Designing a minibinder against bacterial cytidine deaminase

How does a small protein grip a surface where charged side chains surround a few nonpolar ones? This site on bacterial cytidine deaminase combines a helix bearing lysine, arginine, glutamate, leucine and alanine with a largely polar loop. A binder must cover nonpolar surface without leaving buried polar groups unpaired.

Target sequence: MNKQQTLRLLKKAAAASEKAYAPYSNFHVGAAILTDDGSVFTGCNVENASYGLTNCAERTAVFSAVAAGQKKIAAVAIAAPQAVPYPCGACRQVLSEFGSPETLVFVAKTTRLSSFEQFTLGDLLPMNFKF

Starting binder: SNTAAILRFFKGNDELREELNTQADDVVDDEVIDAAIDYADDNPDASIDEAARYFAEEIHAAYERKGIKPEVSLKLAADIVRDILELAEERLNQ

Structure prediction before any mutation:
Amino acid sequence: MNKQQTLRLLKKAAAASEKAYAPYSNFHVGAAILTDDGSVFTGCNVENASYGLTNCAERTAVFSAVAAGQKKIAAVAIAAPQAVPYPCGACRQVLSEFGSPETLVFVAKTTRLSSFEQFTLGDLLPMNFKF
Amino acid sequence: SNTAAILRFFKGNDELREELNTQADDVVDDEVIDAAIDYADDNPDASIDEAARYFAEEIHAAYERKGIKPEVSLKLAADIVRDILELAEERLNQ
Repeated sequence: MNKQQTLRLLKKAAAASEKAYAPYSNFHVGAAILTDDGSVFTGCNVENASYGLTNCAERTAVFSAVAAGQKKIAAVAIAAPQAVPYPCGACRQVLSEFGSPETLVFVAKTTRLSSFEQFTLGDLLPMNFKF
Repeated sequence: SNTAAILRFFKGNDELREELNTQADDVVDDEVIDAAIDYADDNPDASIDEAARYFAEEIHAAYERKGIKPEVSLKLAADIVRDILELAEERLNQ
């Protein structure tokens, strides 16, 4: 992906963060998934009073993509206003189910998208769990 | 005012203008920036936060004049402008 394509995906993630339901942490995260066919799916974190039931932005976006019949992801962009939102281990594992070691991961603050950080899933989960 | 000085420094800083326009779809021109400077001149006690909220409204007005639907909410636009003006303040005070 070139820089313009990356920034467009990050802008969608930033817009999605505005929709977050985060009354407990006040940490609003948005994600945008680019599928192999070029479709884009967004998600935001949805917290629950029972914290084990909280769902992250990237999982919300992936689940929306799968529900729409898309099972291969090429890239994910994650944005938050408060801090650079690195995906947790559980979210990395969920992404790897539908991605590959080459799947791109972009993270940024919503106010500084041009300063995004780039990883591959291979960088983030070098020994992923597989059956 | 200090805010007006920060905005004038921002106006002359191509790097910071490019950063804002990357997220604002290049709608931020001299007219938009001058409106924000005029606000700060007319409101000498305005904080960076107050000026950023005004600037964000002018950004949305610029989108409207160009017939472009903004993907950036007023709140997010204000947050972006505030962050960039804080960087401008840091550089001005060096």

All structures and binding outcomes here come from computational prediction, not measurement.

At the start, the binder's helix 2 makes hydrogen bonds from E19 to target S114, from Q23 to the backbone of target T110 and L113, and from the T22 backbone to target K11. In the binder's loops, D25 pairs with target K11 and S73 hydrogen-bonds to target E18. On helix 5, I80, D83 and L87 lie along target T111 and R112. Each variant mutates the template, meaning the best binder so far.

1. Problem: What does the charge reversal E90K do in helix 5? Solution: The calculation is indifferent, and the template stays. Neither side chain has a lasting contact with the target.

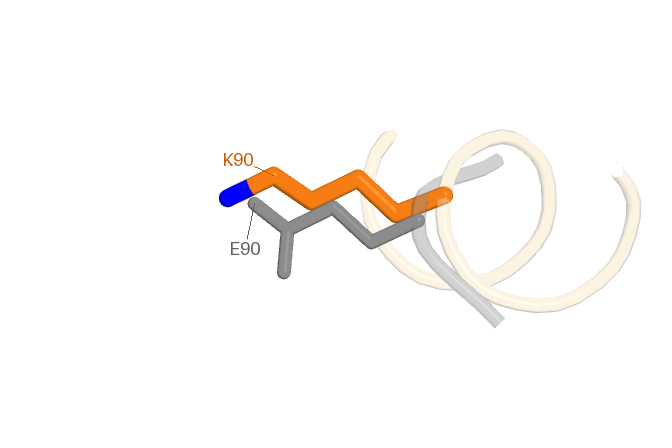
E90K, with the old side chain gray and the new one orange; target residues, blue in close-ups, are too distant to appear. In every panel, a dashed line is a polar contact in that particular model; the text counts only contacts that most of the models share.

2. Problem: How does L76Y/I80N, also in helix 5, fare? Solution: It is strongly disfavored. In the template, L76 grazes target A14, E18 and T110, and I80 rests on target T111. The variant has no reliable placement, perhaps because of added bulk at 76 or lost nonpolar surface at 80.

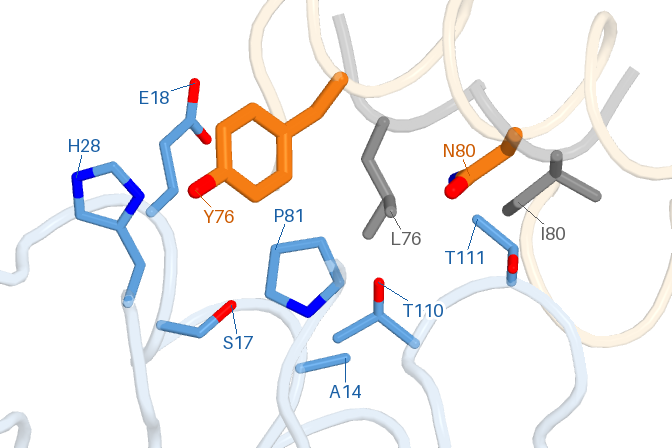
L76Y/I80N near target A14, E18, T110 and T111.

3. Problem: Does D14P in helix 2 matter? Solution: It is neither favored nor disfavored, and is not kept. Position 14 holds no steady target contact before or after.

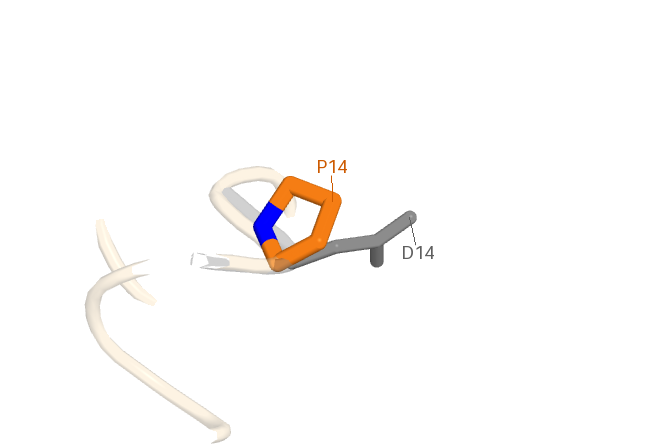
D14P, with no target residue in range.

4. Problem: What follows from E71R/I80Y, in a loop and helix 5? Solution: The calculation heavily disfavors it and finds no dependable pose. Binder E71 lies at the edge of target K11, K12 and A15, where the lysines might repel arginine. Tyrosine may not fit where I80 meets target T111.

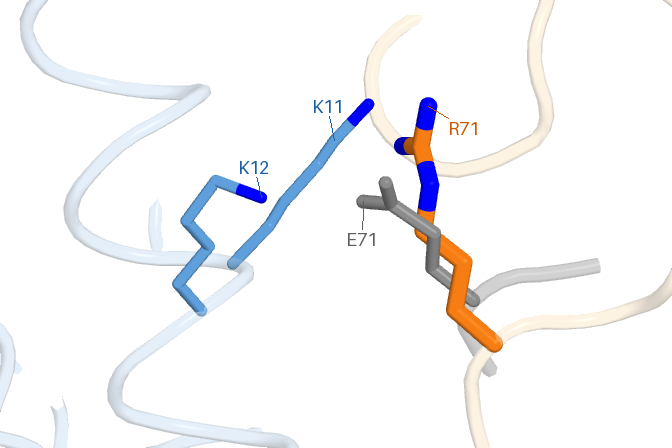
E71R overlaid on the template pose, near target K11 and K12.

5. Problem: How is Q23Y/S73R/D83W received? Solution: It is strongly disfavored, with no trustworthy pose. Larger residues replace the partners of the target loop backbone (Q23), target E18 (S73) and target R112 (D83). Lost polar pairing or crowding could be responsible.

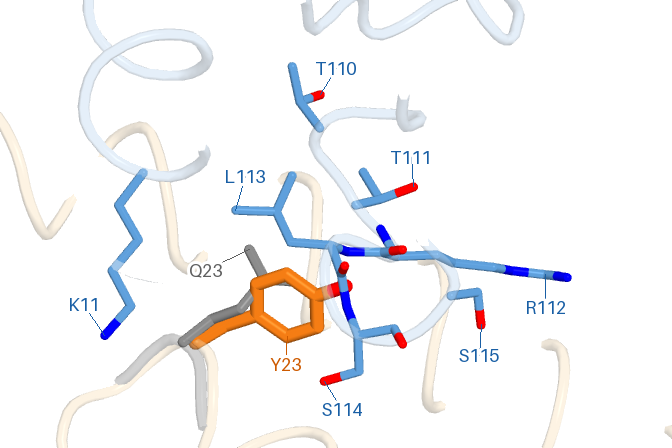
Q23Y overlaid on the template pose, near target K11, T110 and L113.

6. Problem: What about R53K in helix 4? Solution: The calculation has no real preference, so the template stands. The positive charge is conserved, and neither residue engages the target.

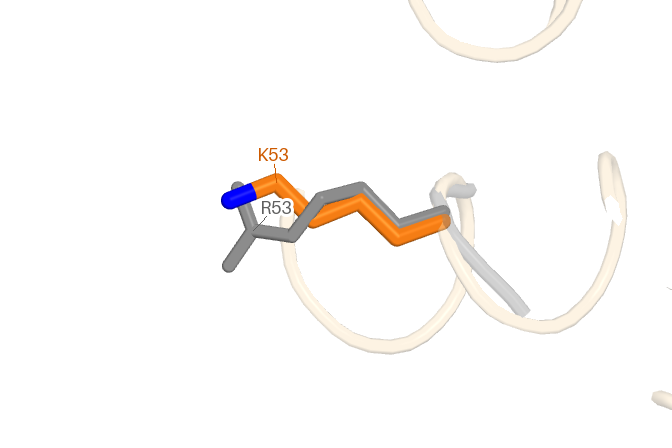
R53K, with no target residue nearby.

7. Problem: What does E19M/T22V/Q23V do in helix 2? Solution: It is strongly favored by the calculation and becomes the template. The pose shifts, and the old hydrogen bonds from this helix to the target loop give way to packing on the target helix. M19 meets target L7, V22 sits against target Q4, L7 and R8, and V23 touches target K11 while hydrogen-bonding to it through the backbone. Nonpolar residues plausibly suit the leucine and the hydrocarbon stems of arginine and lysine, though no mutation is tested alone. Binder E18 also gains a hydrogen bond to target Q4, and E71 gains salt bridges to target K11 and K12. I80 leaves target T111, and D83 loses its salt bridge to target R112.

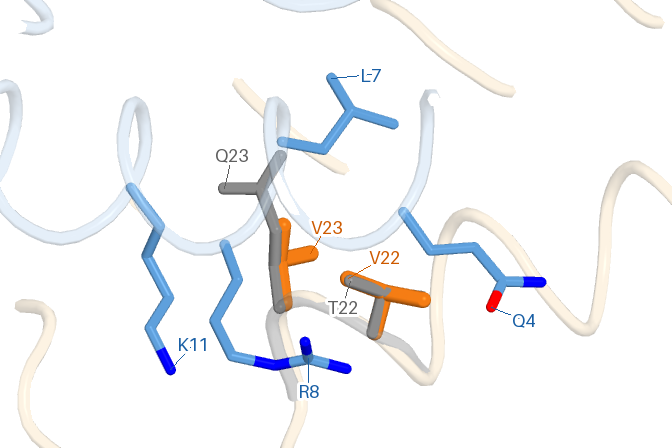
T22V/Q23V near target Q4, L7, R8 and K11, with the old binder overlaid on the new pose.

8. Problem: How does V22E/V72P/D83E compare? Solution: It is sharply disfavored. E22 trades valine's packing for a salt bridge to target R8, P72 gives up the loop's packing on target K11, and M19 leaves target L7. E83 retains aspartate's hydrogen bonds to target S114 but not to the target L113 backbone. The new charge pair apparently cannot repay these losses.

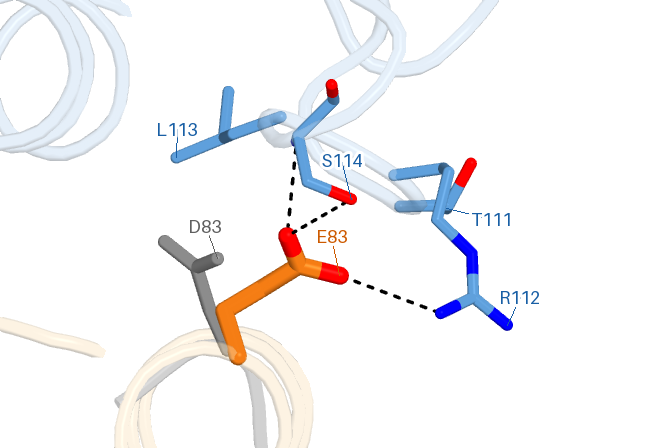
D83E beside target T111, R112, L113 and S114.

9. Problem: What happens with E18L/L76R/D83Q? Solution: The calculation strongly disfavors it and cannot place it reliably. Leucine cannot reproduce binder E18's hydrogen bond to target Q4, and glutamine may be too long for D83's bonds to the target loop. Arginine may fit poorly where L76 now packs against target A14 and E18.

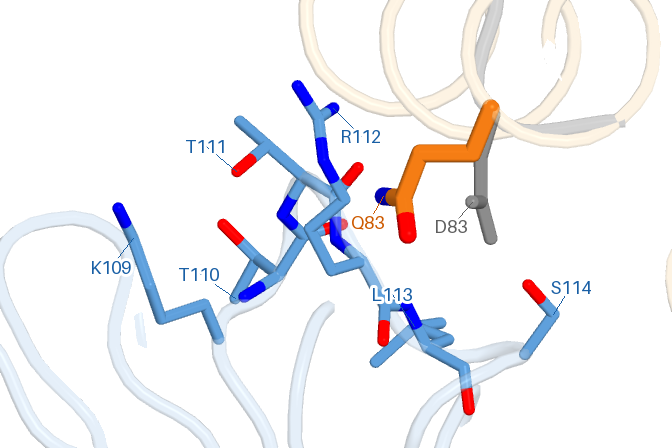
D83Q overlaid on the template pose, near target R112, L113 and S114.

10. Problem: Where does V22Y/L76V/L87Y stand? Solution: It is heavily disfavored. Y22 keeps target Q4 and R8, adding a backbone hydrogen bond to the latter, but leaves target L7. V76 no longer reaches target A14, and position 87 stays peripheral. Binder E18 loses its hydrogen bond to target Q4. These losses may outweigh packing gained by V23 and V72.

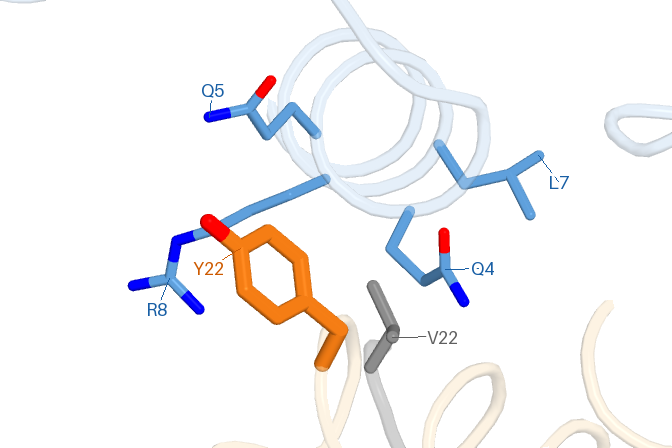
V22Y beside target Q4, L7 and R8.

11. Problem: What is the effect of V22T/E58Q? Solution: The calculation rates it about level, and it is not adopted. Threonine, shaped like valine, still touches target Q4 and R8, while V23 picks up target L7, possibly compensating. Position 58 in helix 4 stays out of contact.

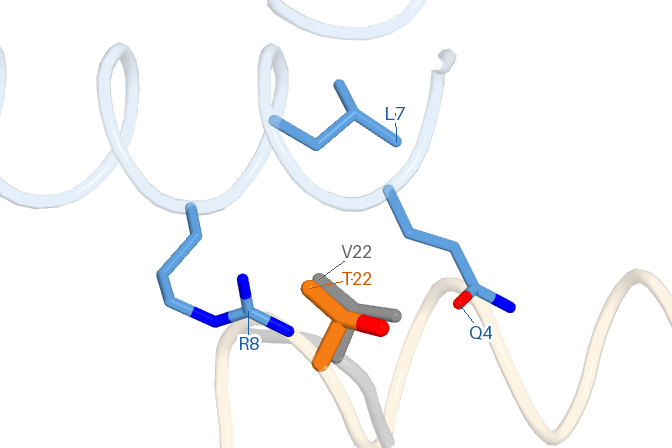
V22T beside target Q4, L7 and R8.

12. Problem: How does E18L/L76K/L87I fare? Solution: It is strongly disfavored, and its pose is uncertain. L87 only skims target S114, so likelier causes are the lost hydrogen bond to target Q4 or a charge replacing leucine beside target A14.

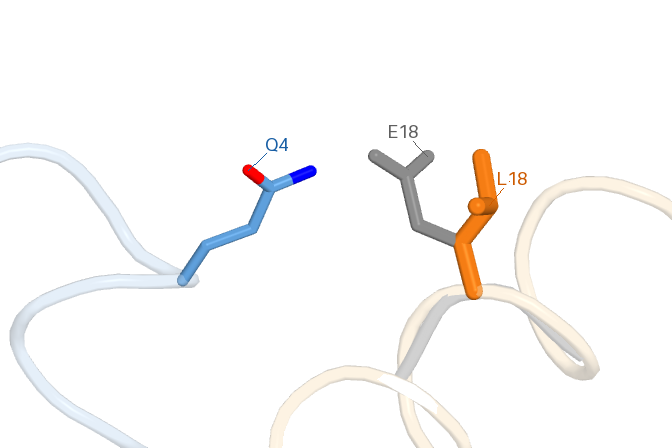
E18L overlaid on the template pose, near target Q4.

13. Problem: What comes of M19E/V72I/D83T? Solution: The calculation disfavors it by a wide margin. E19 turns from target L7 to target S114, and I72 only brushes target K11. T83 rests on target T111 and R112 without aspartate's hydrogen bonds, while V22 loses target Q4 and R8. The modelled grip appears to loosen on both helix and loop.

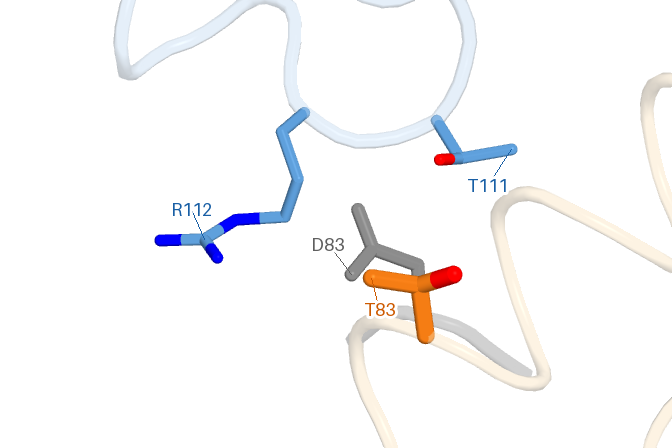
D83T beside target T111 and R112.

14. Problem: What does A24M/Y63K do, in a loop and helix 4? Solution: It is favored and becomes the template. Neither position holds a steady target contact before or after, so direct contacts do not explain the result. Elsewhere, V23 gains target L7 and V72 gains target A15, while D25 loses its salt bridge to target K11.

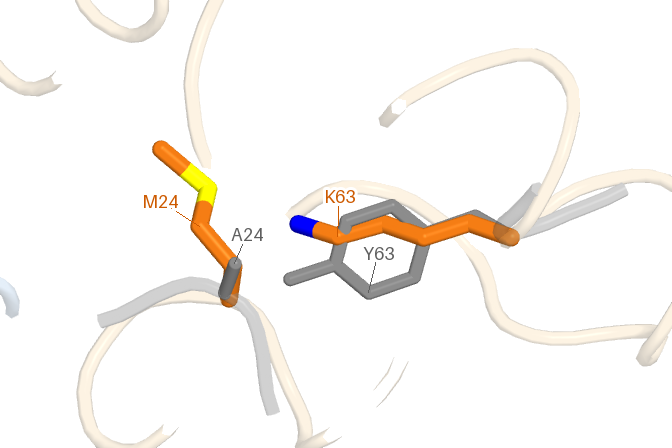
A24M/Y63K, with no target residue close enough to draw.

15. Problem: How is V22S/I80V received? Solution: It is strongly disfavored. S22 keeps target Q4 but loses target R8, and V80 hardly reaches target L113, against which I80 packs. V23 also loses target L7 and its backbone hydrogen bond to target K11. The smaller side chains probably leave the interface underfilled.

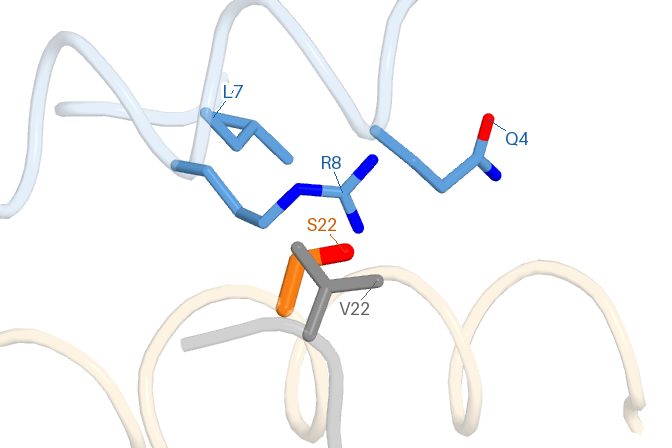
V22S beside target Q4, L7 and R8.

16. Problem: What about L76F/E86D in helix 5? Solution: Heavily disfavored by the calculation, it has no convincing pose. Phenylalanine may crowd leucine's place against target A14 and E18, and the shorter aspartate may miss E86's salt bridge to target R112.

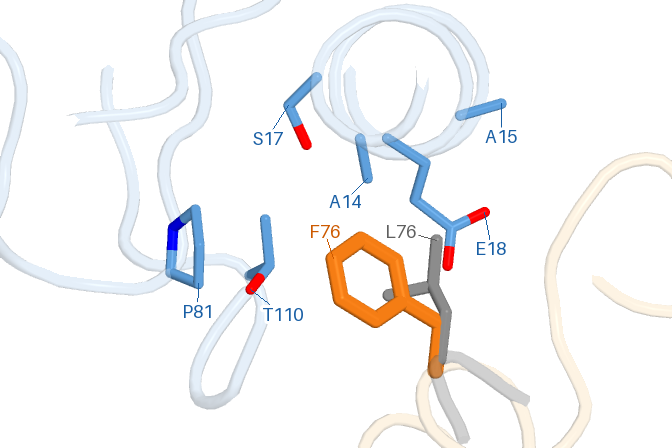
L76F near target A14, A15, E18 and T110.

17. Problem: How does V22W/S73F/I80M compare? Solution: It is sharply disfavored, with no settled placement. Phenylalanine lacks the hydroxyl with which S73 bonds to target E18. Tryptophan may be too large beside target Q4 and R8, and methionine may fit target L113 less well.

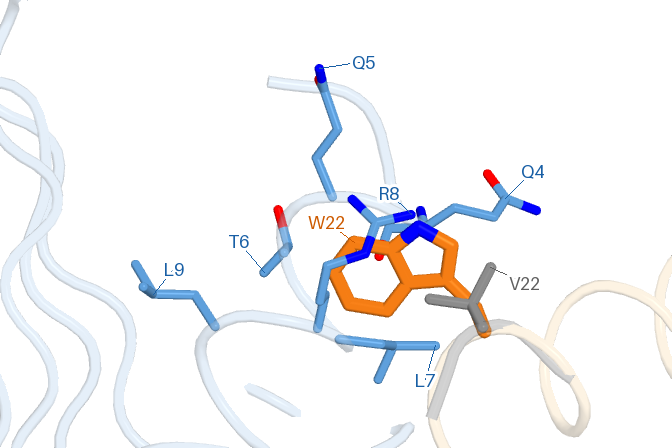
V22W overlaid on the template pose, near target Q4, L7 and R8.

18. Problem: What follows from S73H/D83T? Solution: The calculation strongly disfavors it, leaving the pose unresolved. In the template, S73 hydrogen-bonds to target E18, and D83 to target L113 and S114. The replacements are polar too, so side-chain geometry or aspartate's charge likely matters.

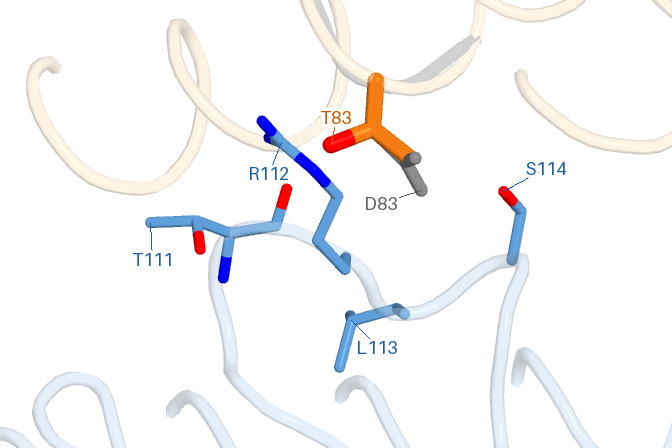
D83T overlaid on the template pose, near target R112, L113 and S114.

19. Problem: What does V23L do in helix 2? Solution: The calculation favors it, and it becomes the template. Leucine keeps valine's packing on target L7 and K11 and the backbone hydrogen bond, and its extra carbon may fill the space better. M19 gains target S114, and D25 regains its salt bridge to target K11, although binder K63 now brings a like charge near that lysine.

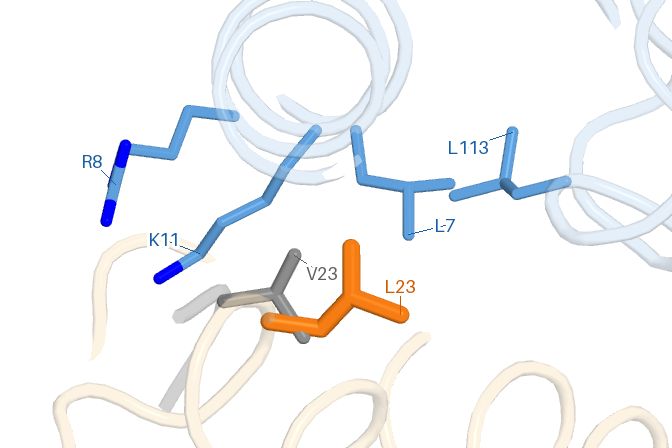
V23L beside target L7, R8, K11 and L113.

The best design carries E19M/T22V/Q23L/A24M/Y63K. It is strongly favored over the start, and its interface is predicted with confidence.

Final binder: SNTAAILRFFKGNDELREMLNVLMDDVVDDEVIDAAIDYADDNPDASIDEAARYFAEEIHAAKERKGIKPEVSLKLAADIVRDILELAEERLNQ

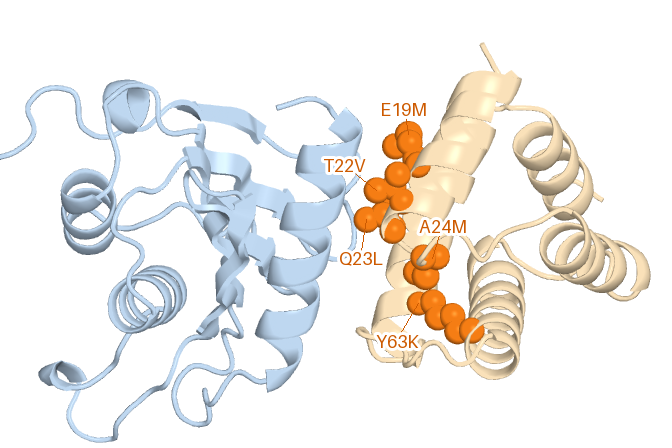
The final complex, with the target pale blue, the binder pale orange and side chains that differ from the start as orange spheres.

The predictions favor a nonpolar face on binder helix 2 against the target helix: methionine at 19, leucine at 23 and a compact branched residue at 22, where threonine appears to serve about as well as valine. On helix 5, they favor L76 against target A14 and E18, and I80 against target L113.

Around this packing, the favored designs place polar partners: binder E18 for target Q4, D25 and E71 for the target lysines, S73 for target E18, D83 for the target L113 and S114 backbone, and E86 for target R112. The predictions argue against aromatic or very small residues at 22, bulky residues at 73, and replacing L76, I80 or D83, even conservatively. These warnings all come from combined mutations, so each position's share remains an inference.